Biochemist: A tryptophan sits on one of the helices lining this site on bacterial 4-carboxy-2-hydroxymuconate-6-semialdehyde dehydrogenase. The target's sequence is: MGKKICVIGGGRWGQNHIRTLFQIGNLAGIVETNQQRLEELLEPYPVKGFTELDDAIQQGFDGYILATPAETHYPVGKKLLEKGLNVLIEKPMALSSEHSRHLVELAGQTGARLMVGHLLLFHPAIKKIKEVIKSGKIGRLYYIYSTRLNLGTVRTEENVFWSFAPHDISILDYFIGRPATKIEAKGAKFLQDKIYDVTIAQFTYPGNVHAHIFVSWLHPFKEQRLVVVGSQGMVSFDDSSLDKNILYYNKHIDWVEGKPVKVEQPDEIIVYDKAMPLTEELKYFVNNLDQKIEFASGKTGHEVVKVLETVQELISKNE

The starting design, a 64-residue minibinder, is: MEEIEAKYQAKMDPLKEVYKKAVEKHKDDDDPDVNTILWEEMFPYASPVDAEFKREVAEWKKNN

Co-folded model of the target and the binder:
Amino acid sequence: MGKKICVIGGGRWGQNHIRTLFQIGNLAGIVETNQQRLEELLEPYPVKGFTELDDAIQQGFDGYILATPAETHYPVGKKLLEKGLNVLIEKPMALSSEHSRHLVELAGQTGARLMVGHLLLFHPAIKKIKEVIKSGKIGRLYYIYSTRLNLGTVRTEENVFWSFAPHDISILDYFIGRPATKIEAKGAKFLQDKIYDVTIAQFTYPGNVHAHIFVSWLHPFKEQRLVVVGSQGMVSFDDSSLDKNILYYNKHIDWVEGKPVKVEQPDEIIVYDKAMPLTEELKYFVNNLDQKIEFASGKTGHEVVKVLETVQELISKNE
Amino acid sequence: MEEIEAKYQAKMDPLKEVYKKAVEKHKDDDDPDVNTILWEEMFPYASPVDAEFKREVAEWKKNN
């Protein structure tokens, strides 16, 4: 018998979880406080419906997806984890590192599996780029940068870094696998007195590895680009593109008689198996409920929240 | 290899209009995760092209 999963929250993103879990055969419950919305969801997805979380908890599902607004992640996550219930919490894991740390502690105390919805870690291009880095195809890793840029999506309750950067932070952690030794950041406010519209964060790692994240909701075009630069080659990936291609730039600098010499070979499209990230994320959650979850874990989600807080402190300090 | 990549691009180019429509449909959803949904919408159209490209690259590497 397949694992039985309950989705908490039938809003816009929660509906993607509902649809995907139904498609893979694991949707067993939906919690939605709005009765009309719940009834509408139960028509195409005829599973058990609940307007009260406590009723869904009493049902005893194998796992829960928490896809309600971010301010609910801690109090609802806490309730689930205290009862030893397995949960995938959508990003951000919590709105403070104190809260995300407590969620990790609770999971450890009760044995509940805790996963965080850092969806792009399940993107097959991101996994392929990690393989390319590890294979030596780019040589020694020098630096990574990412941009997440658009015009629109101006929030009134959170700054652009909290809104845009969680995935980029999780990808850096995945690729580098070591904590940054130094973090620097700058931001600017244009549209609202207290809300940053643009942020750049710079990271220094052991071994002279560097990275930066540049986010803005005041930019003339959409770009969600990742660039990885090594001693023997470079990689670019734009997740806003149609083709989702990974481009390998077979370029580097050699030193001939003390002078830098550009070395170039033709660019290359790196072939990888395309797959749907949300499907892969949910399959991973379902398939690992009986064992320790170490990928996209609560611990790694807590590290992302710590970076979000650190950058927020740094940008307000440098005003 | 240039010919294989050119063939791939020629088959992907017509899909740009389908993609533009998908992007417009979701223009007010600026959550970074929306790209995954756009990709799901494009997958039926792009998947055969990607599969053919993967086969042709593999065959080229075997012979070169």
């Amino acid at each position: 018998m397949g694992k039985k999963i309950c989705v908490i929250g039938g809003g816009r993103w929660g509906q993607n979880h509902i649809r995907t879990l139904f498609q893979i055969g694991n949707l067993a419950g939906i919690v939605e406080t709005n009765q009309q919305r719940l009834e509408e969801l139960l028509e195409p997805y005829p599973v058990k419906g609940f307007t009260e979380l406590d009723d869904a908890i009493q049902q005893g599902f194998d796992g829960y997806i928490l896809a309600t607004p971010a301010e609910t992640h801690y109090p609802v996550g806490k309730k689930l984890l205290e009862k030893g219930l397995n949960v995938l919490i959508e990003k951000p894991m919590a709105l403070s590192s104190e809260h995300s740390r407590h969620l990790v502690e609770l999971a450890g105390q009760t044995g509940a599996r805790l996963m965080v919805g850092h969806l792009l870690l399940f993107h097959p291009a991101i996994k392929k780029i990690k393989e390319v880095i590890k294979s030596g195809k780019i040589g020694r890793l020098y630096y990574i940068y990412s941009t997440r840029l658009n015009l629109g999506t101006v929030r009134t309750e959170e700054n652009v870094f909290w809104s845009f950067a969680p995935h980029d932070i999780s990808i850096l952690d995945y690729f580098i696998g070591r904590p940054a030794t130094k973090i620097e950041a700058k931001g600017a406010k244009f549209l609202q007195d207290k809300i940053y519209d643009v942020t750049i964060a710079q990271f220094t790692y052991p071994g002279n590895v560097h990275a930066h994240i540049f986010v803005s909701w005041l930019h003339p075009f959409k770009e969600q680009r990742l660039v990885v630069v090594g001693s023997q080659g470079m990689v670019s990936f734009d997740d806003s593109s149609l083709d989702k291609n990974i481009l390998y730039y077979n370029k580097h600098i050699d030193w001939v008689e003390g002078k830098p010499v550009k070395v170039e070979q033709p660019d290359e499209i790196i072939v990888y198996d395309k797959a749907m990230p949300l499907t892969e994320e949910l399959k991973y959650f379902v398939n690992n409920l009986d064992q320790k979850i170490e990928f996209a874990s609560g611990k790694t989600g807590h590290e992302v929240v710590k970076v979000l807080e650190t950058v927020q402190e740094l940008i307000s300090k440098n005003e | 290899m240039e010919e294989i990549e050119a063939k791939y691009q020629a088959k992907m180019d017509p899909l740009k209009e389908v993609y533009k429509k998908a992007v417009e449909k979701h223009k007010d959803d600026d959550d970074p995760d929306v790209n995954t949904i756009l990709w799901e919408e494009m997958f039926p159209y792009a998947s055969p092209v990607d599969a053919e490209f993967k086969r042709e690259v593999a065959e080229w590497k075997k012979n070169n």

How does it meet that tryptophan?

Structural biologist: Asp33 and Ile37, on the binder's second helix, lie against the target's Trp13. The first helix and connecting loop also reach the target. All structures and outcomes here are computed rather than measured, with each change judged by how a prediction rates the interface.

Biochemist: What does Glu41Gln do to the binder?

Structural biologist: Glu41, on the second helix, has no stable partner on the target. The mutant underperforms the start in silico. Gln41 only grazes the target's Arg19, while the binder's Tyr8 and Tyr19 lose hydrogen bonds to the target. Those distant losses may contribute, though contacts form elsewhere.

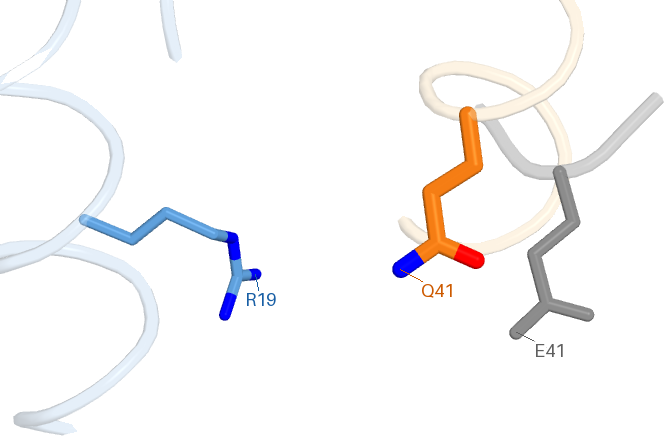
Glu41Gln is shown with the old side chain in gray, the new one in orange and the target's Arg19 in blue. These views use one predicted model apiece and draw its polar contacts as dashes; the text follows the consensus of the predictions, so the two can differ.

Biochemist: And Lys16Gly, in the first helix?

Structural biologist: Lys16 just brushes the target's Leu242. Predicted binding is essentially unchanged, so the start remains the running best. Glycine makes similarly faint contact, suggesting that the lysine side chain adds little.

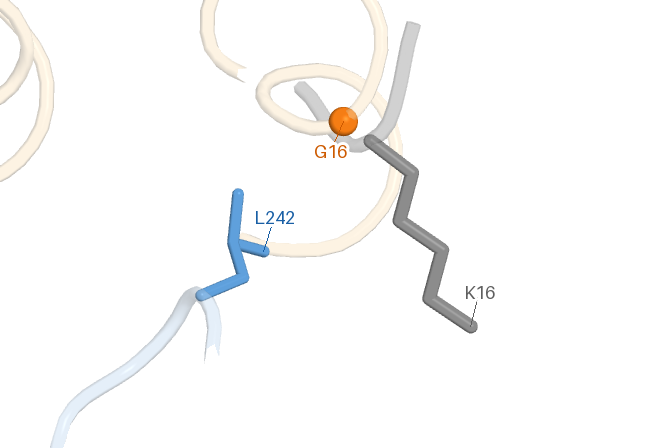
Lys16Gly appears with the target's Leu242.

Biochemist: What about Asp30Leu, Asn35Asp and Pro44Phe together?

Structural biologist: Asp30, in the loop, touches the target's Gly152 and hydrogen-bonds to Thr153. On the second helix, Asn35 hydrogen-bonds to the target's Lys222, Gln224 and Asp239 backbone, while Pro44 has no consistent contact. This mutant comes out ahead in the prediction and becomes the running best.

Leu30 spreads across the target's loop around Thr153 and reaches Phe164 and Trp217. Asp35 forms a salt bridge with the target's Lys222, and Phe44 rests on its Gln23 and Met276. Added nonpolar burial and charge pairing could both help, but no single change can take the credit.

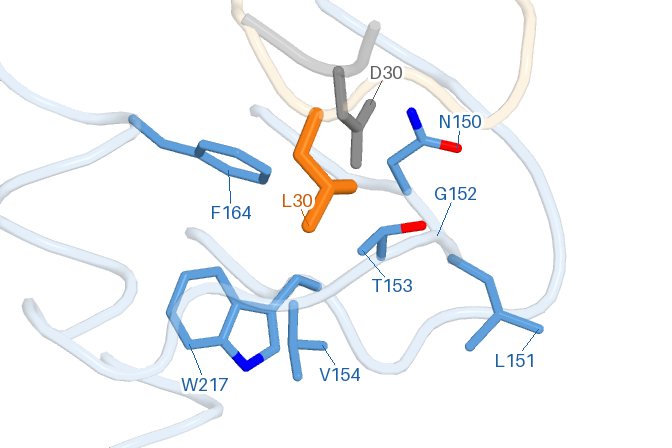
Asp30Leu is drawn with target residues including Asn150, Thr153, Phe164 and Trp217.

Biochemist: How does Tyr19Leu fare?

Structural biologist: Tyr19 leans from the first helix onto the target's Leu242. The mutant ranks far worse than the running best. Leu19 keeps no lasting contact, so the ring's reach is probably needed to span the gap.

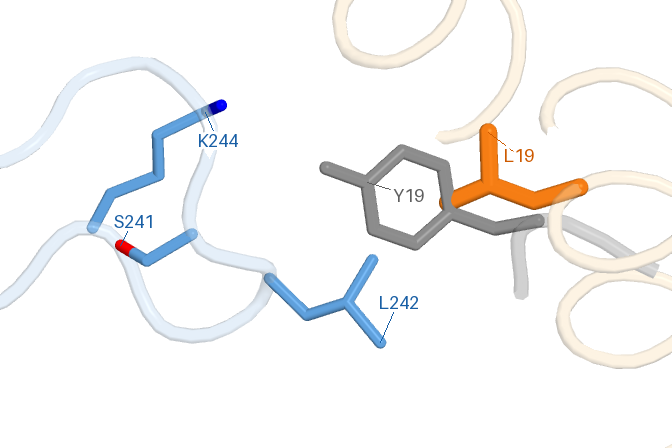
Tyr19Leu is shown with the target's Ser241, Leu242 and Lys244.

Biochemist: What happens with Glu40Ile?

Structural biologist: Glu40, on the second helix, lies along the target's Met276, Pro277 and Leu278. It hydrogen-bonds to the backbone of Leu278 and Thr279, and to the Thr279 side chain. Predicted binding is sharply reduced, and the binder cannot be placed reliably. A carboxylate suits the exposed backbone amides at the start of a helix, and isoleucine likely leaves them unsatisfied.

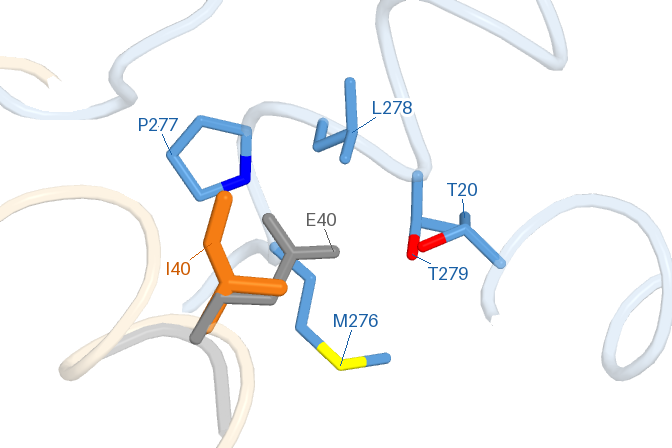
Glu40Ile is laid onto the earlier design's pose, with the target's Thr20 and Met276 through Thr279.

Biochemist: And Thr36Trp, one turn earlier?

Structural biologist: Thr36 nestles among the target's Leu119, Leu120 and Pro277. The mutant comes out far behind in the prediction. Its position on the target is uncertain, but an indole is plausibly too large for that space.

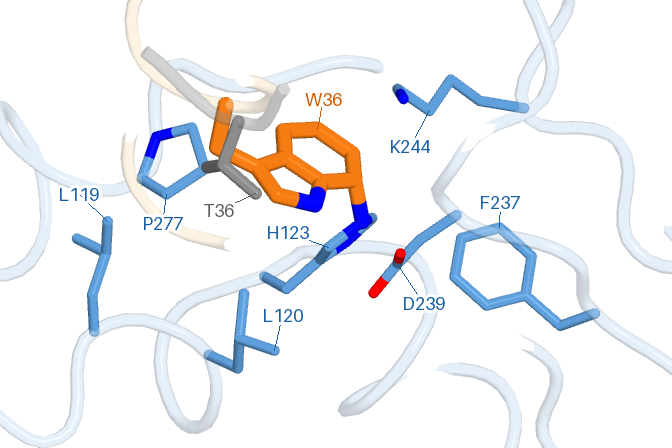
Thr36Trp appears with target residues including Leu119, Leu120, His123 and Pro277.

Biochemist: What does Lys20Arg do?

Structural biologist: Lys20, on the first helix, rests against the target's Leu242. The mutant ranks about level with the running best and is not carried forward. Arginine keeps that contact, so either long, basic side chain seems to serve.

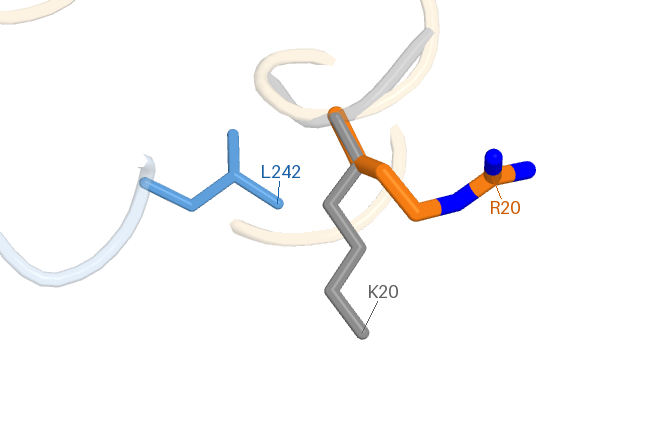
Lys20Arg is drawn with the target's Leu242.

Biochemist: How about Glu40Val?

Structural biologist: This replaces the glutamate that hydrogen-bonds to the target's Leu278 and Thr279. The mutant underperforms by a wide margin in silico, with no dependable binding arrangement. Like isoleucine, valine has a branched, nonpolar side chain, so the missing hydrogen bonds are again a likely cause.

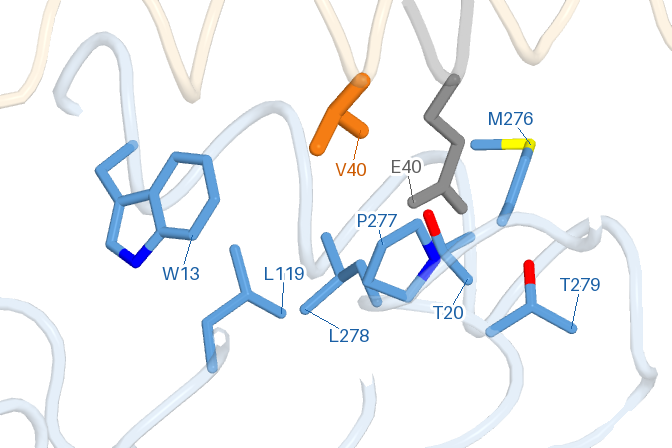
Glu40Val is shown with target residues including Met276, Pro277, Leu278 and Thr279.

Biochemist: And Leu30Ser, in the loop?

Structural biologist: Leu30 covers the target's Asn150, Gly152 through Val154, Phe164 and Trp217. Predicted binding stays about the same, and leucine is retained. Serine hydrogen-bonds to the target's Asn150 and Thr153 backbone while still touching Phe164. Polar contacts apparently make up for lost packing, which cautions against crediting the earlier gain to leucine's bulk.

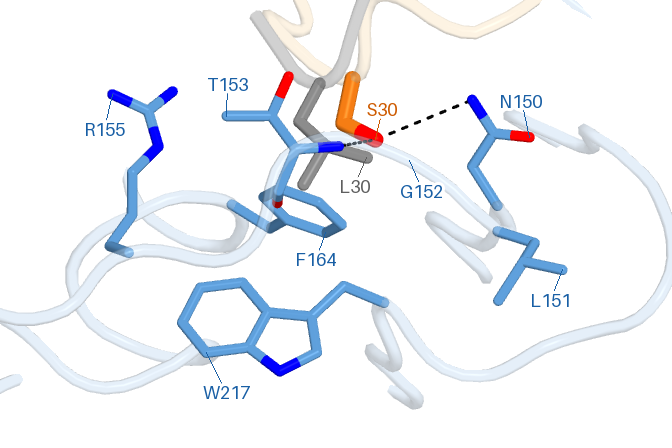
Leu30Ser appears with target residues including Asn150, Thr153 and Phe164.

Biochemist: What comes of Tyr19Val?

Structural biologist: It removes the ring that meets the target's Leu242. The mutant ranks far worse, and its placement is unreliable. Valine is shorter even than leucine, so both results suggest that hydrophobicity without reach is insufficient here.

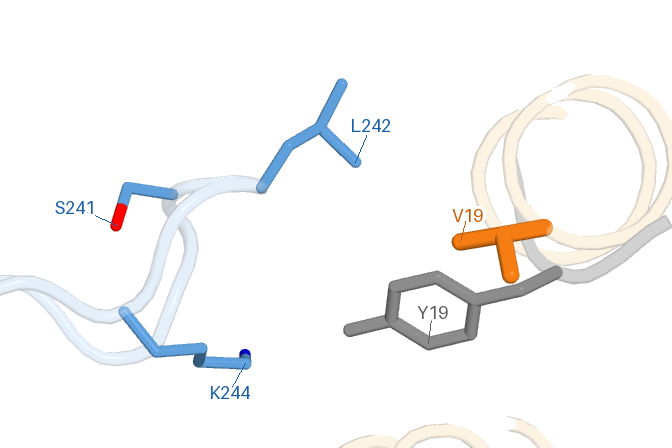
Tyr19Val is drawn with the target's Ser241, Leu242 and Lys244.

Biochemist: What about combining Asp28Leu, Asp31Trp and Thr36Tyr?

Structural biologist: In the loop, Asp28 skims the target's Leu151 through Thr153, and Asp31 lightly touches its Arg12, Trp13 and Arg155. Thr36 sits against the target's Leu119, Leu120 and Pro277. Predicted binding is greatly reduced, and no trustworthy pose emerges. Crowding at position 36 would fit the Thr36Trp result, but the loop changes may contribute too.

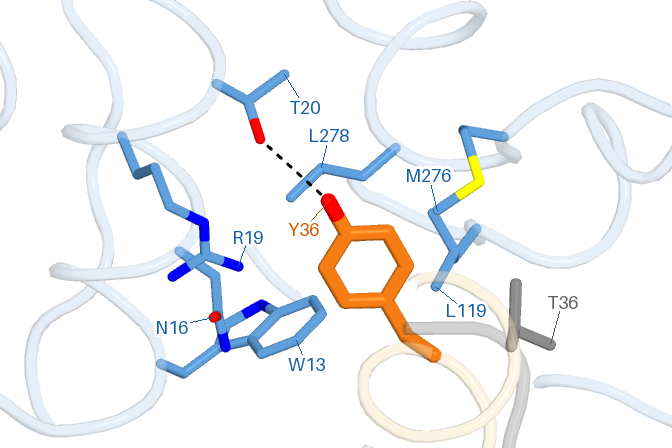
Thr36Tyr is shown with target residues including Trp13, Leu119 and Leu278.

Biochemist: How does Phe43Arg compare?

Structural biologist: Phe43, on the second helix, lies over the target's Lys274, Ala275 and Met276. The mutant outperforms the running best in silico and replaces it. Arg43 still touches Lys274 and Met276. In the binder's loop, Asp28 gains a backbone hydrogen bond to the target's Thr153, while Lys27 loses one to its Asn150. Arginine's long stem may preserve packing while its tip faces water, but the contacts don't clearly explain the gain.

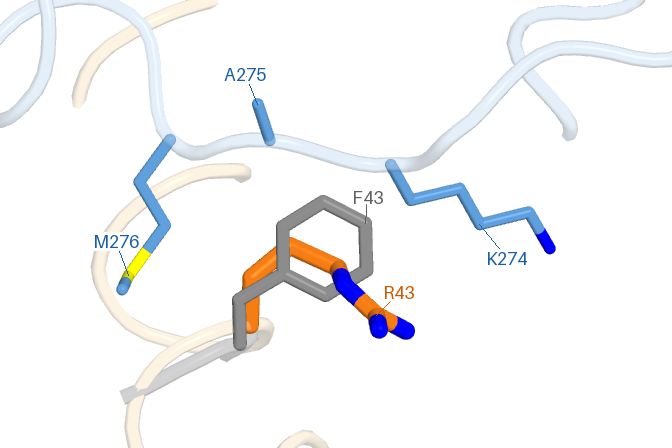
Phe43Arg appears with the target's Lys274, Ala275 and Met276.

Biochemist: And Asp29Gly, Pro32Asp and Arg43His at once?

Structural biologist: In the loop, Asp29 forms a salt bridge with the target's Arg12, and Pro32 touches its His167. Arg43 meets the target's Lys274 and Met276. This mutant falls far behind in the prediction.

Asp32 gains a salt bridge to the target's Lys91 and His43 keeps arginine's partners, but Gly29 loses the Arg12 pairing. The hydrogen bonds from the binder's Asp28 to the target's Thr153, and from Tyr19 to the target's Lys244, also disappear. Adding glycine and removing proline may loosen the loop, although the changes cannot be separated.

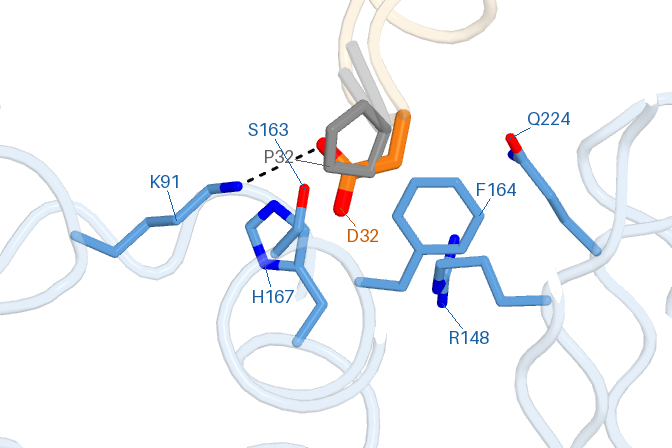
Pro32Asp is drawn with target residues including Lys91, Arg148 and His167.

Biochemist: What does Ser47Asn do?

Structural biologist: Ser47, farther along the second helix, makes no regular contact with the target. Predicted binding is improved, making this the running best. Asn47 hydrogen-bonds to the backbone of the target's Lys274, probably because its amide reaches farther than serine's hydroxyl.

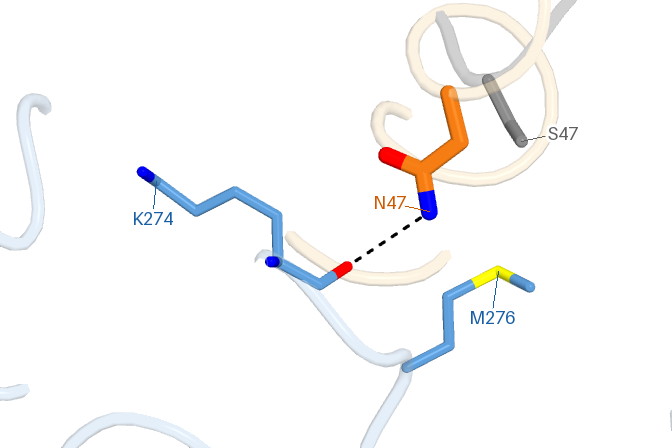
Ser47Asn is shown with the target's Lys274 and Met276.

Biochemist: How about Glu41His?

Structural biologist: In the running best, Glu41 forms a salt bridge with the target's Arg19. The two designs come out roughly even in the prediction, so glutamate stays. Histidine lies against Arg19, perhaps compensating for the lost charge pair.

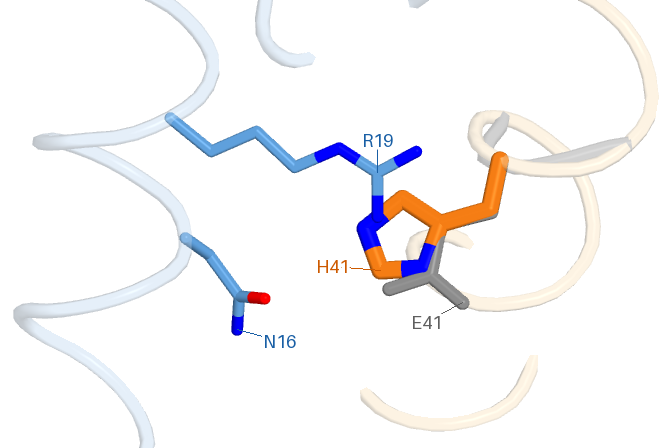
Glu41His appears with the target's Asn16 and Arg19.

Biochemist: And Asp35Leu?

Structural biologist: Asp35 pairs with the charge of the target's Lys222 and touches Ser240. The mutant ranks about the same and is not kept. Leucine contacts both residues, suggesting that packing can substitute for this salt bridge.

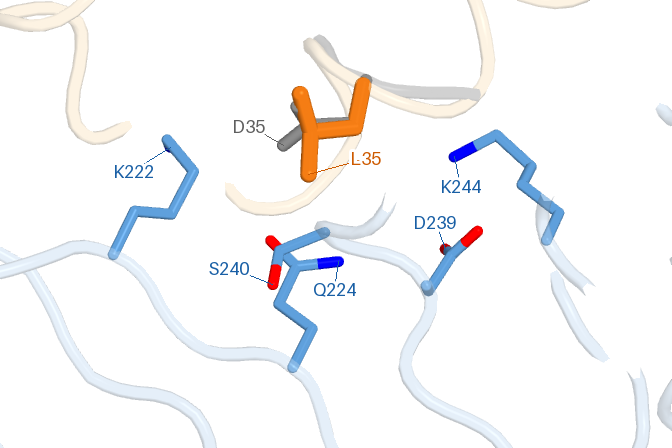
Asp35Leu is drawn with target residues including Lys222 and Ser240.

Biochemist: What happens with Arg43Glu?

Structural biologist: Arg43 runs alongside the target's Lys274 and Met276. The mutant underperforms in silico. Glu43 keeps only Met276, and the binder's Trp39 and Asn47 also lose contact with Lys274. Charge alone would favor glutamate near a lysine, so packing along that stretch, which phenylalanine also provides, probably matters more.

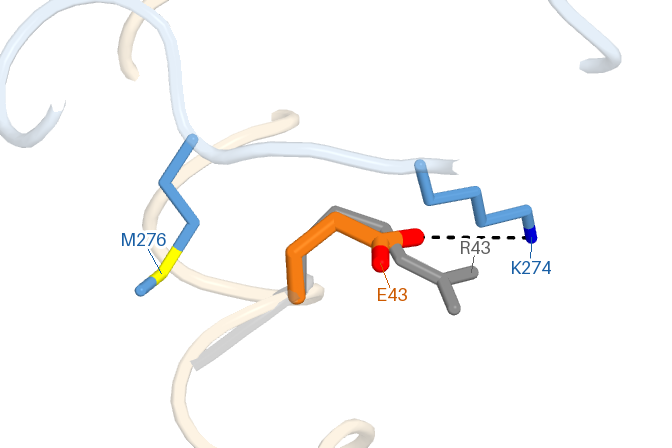
Arg43Glu is shown with the target's Lys274 and Met276.

Biochemist: Which design is best overall?

Structural biologist: The one carrying Asp30Leu, Asn35Asp, Phe43Arg, Pro44Phe and Ser47Asn. It ranks far better than the start, and its interface is predicted with confidence. Its sequence is: MEEIEAKYQAKMDPLKEVYKKAVEKHKDDLDPDVDTILWEEMRFYANPVDAEFKREVAEWKKNN

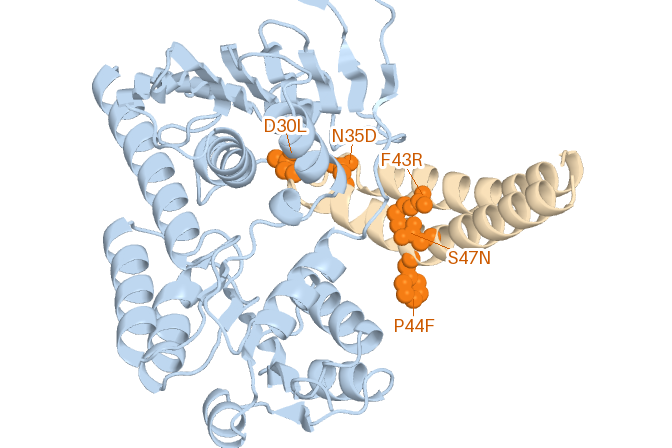
The whole final complex shows the target in pale blue, the binder in pale orange and the side chains that differ from the start as orange spheres.

Biochemist: So what does this target want from a binder?

Structural biologist: The predictions most clearly favor glutamate at binder position 40 to hydrogen-bond with the target's Leu278 and Thr279, a compact residue at 36 against its Leu119, Leu120 and Pro277, and tyrosine at 19 to reach its Leu242. Around these, the binder's Asp33 and Ile37 meet the target's Trp13, and Trp39 covers its His123 and Pro124, though no mutant probes those positions.

Near the target's Lys274 and Met276, they favor arginine at binder position 43 and asparagine at 47. Phe44 fits there too, although its contribution is not isolated. Positions 20, 30, 35 and 41 each tolerate an alternative that keeps contact.

They disfavor shorter aliphatic residues at 19, branched nonpolar ones at 40, large aromatics at 36 and glutamate at 43. More tentatively, they favor keeping the loop's Asp29 and Pro32.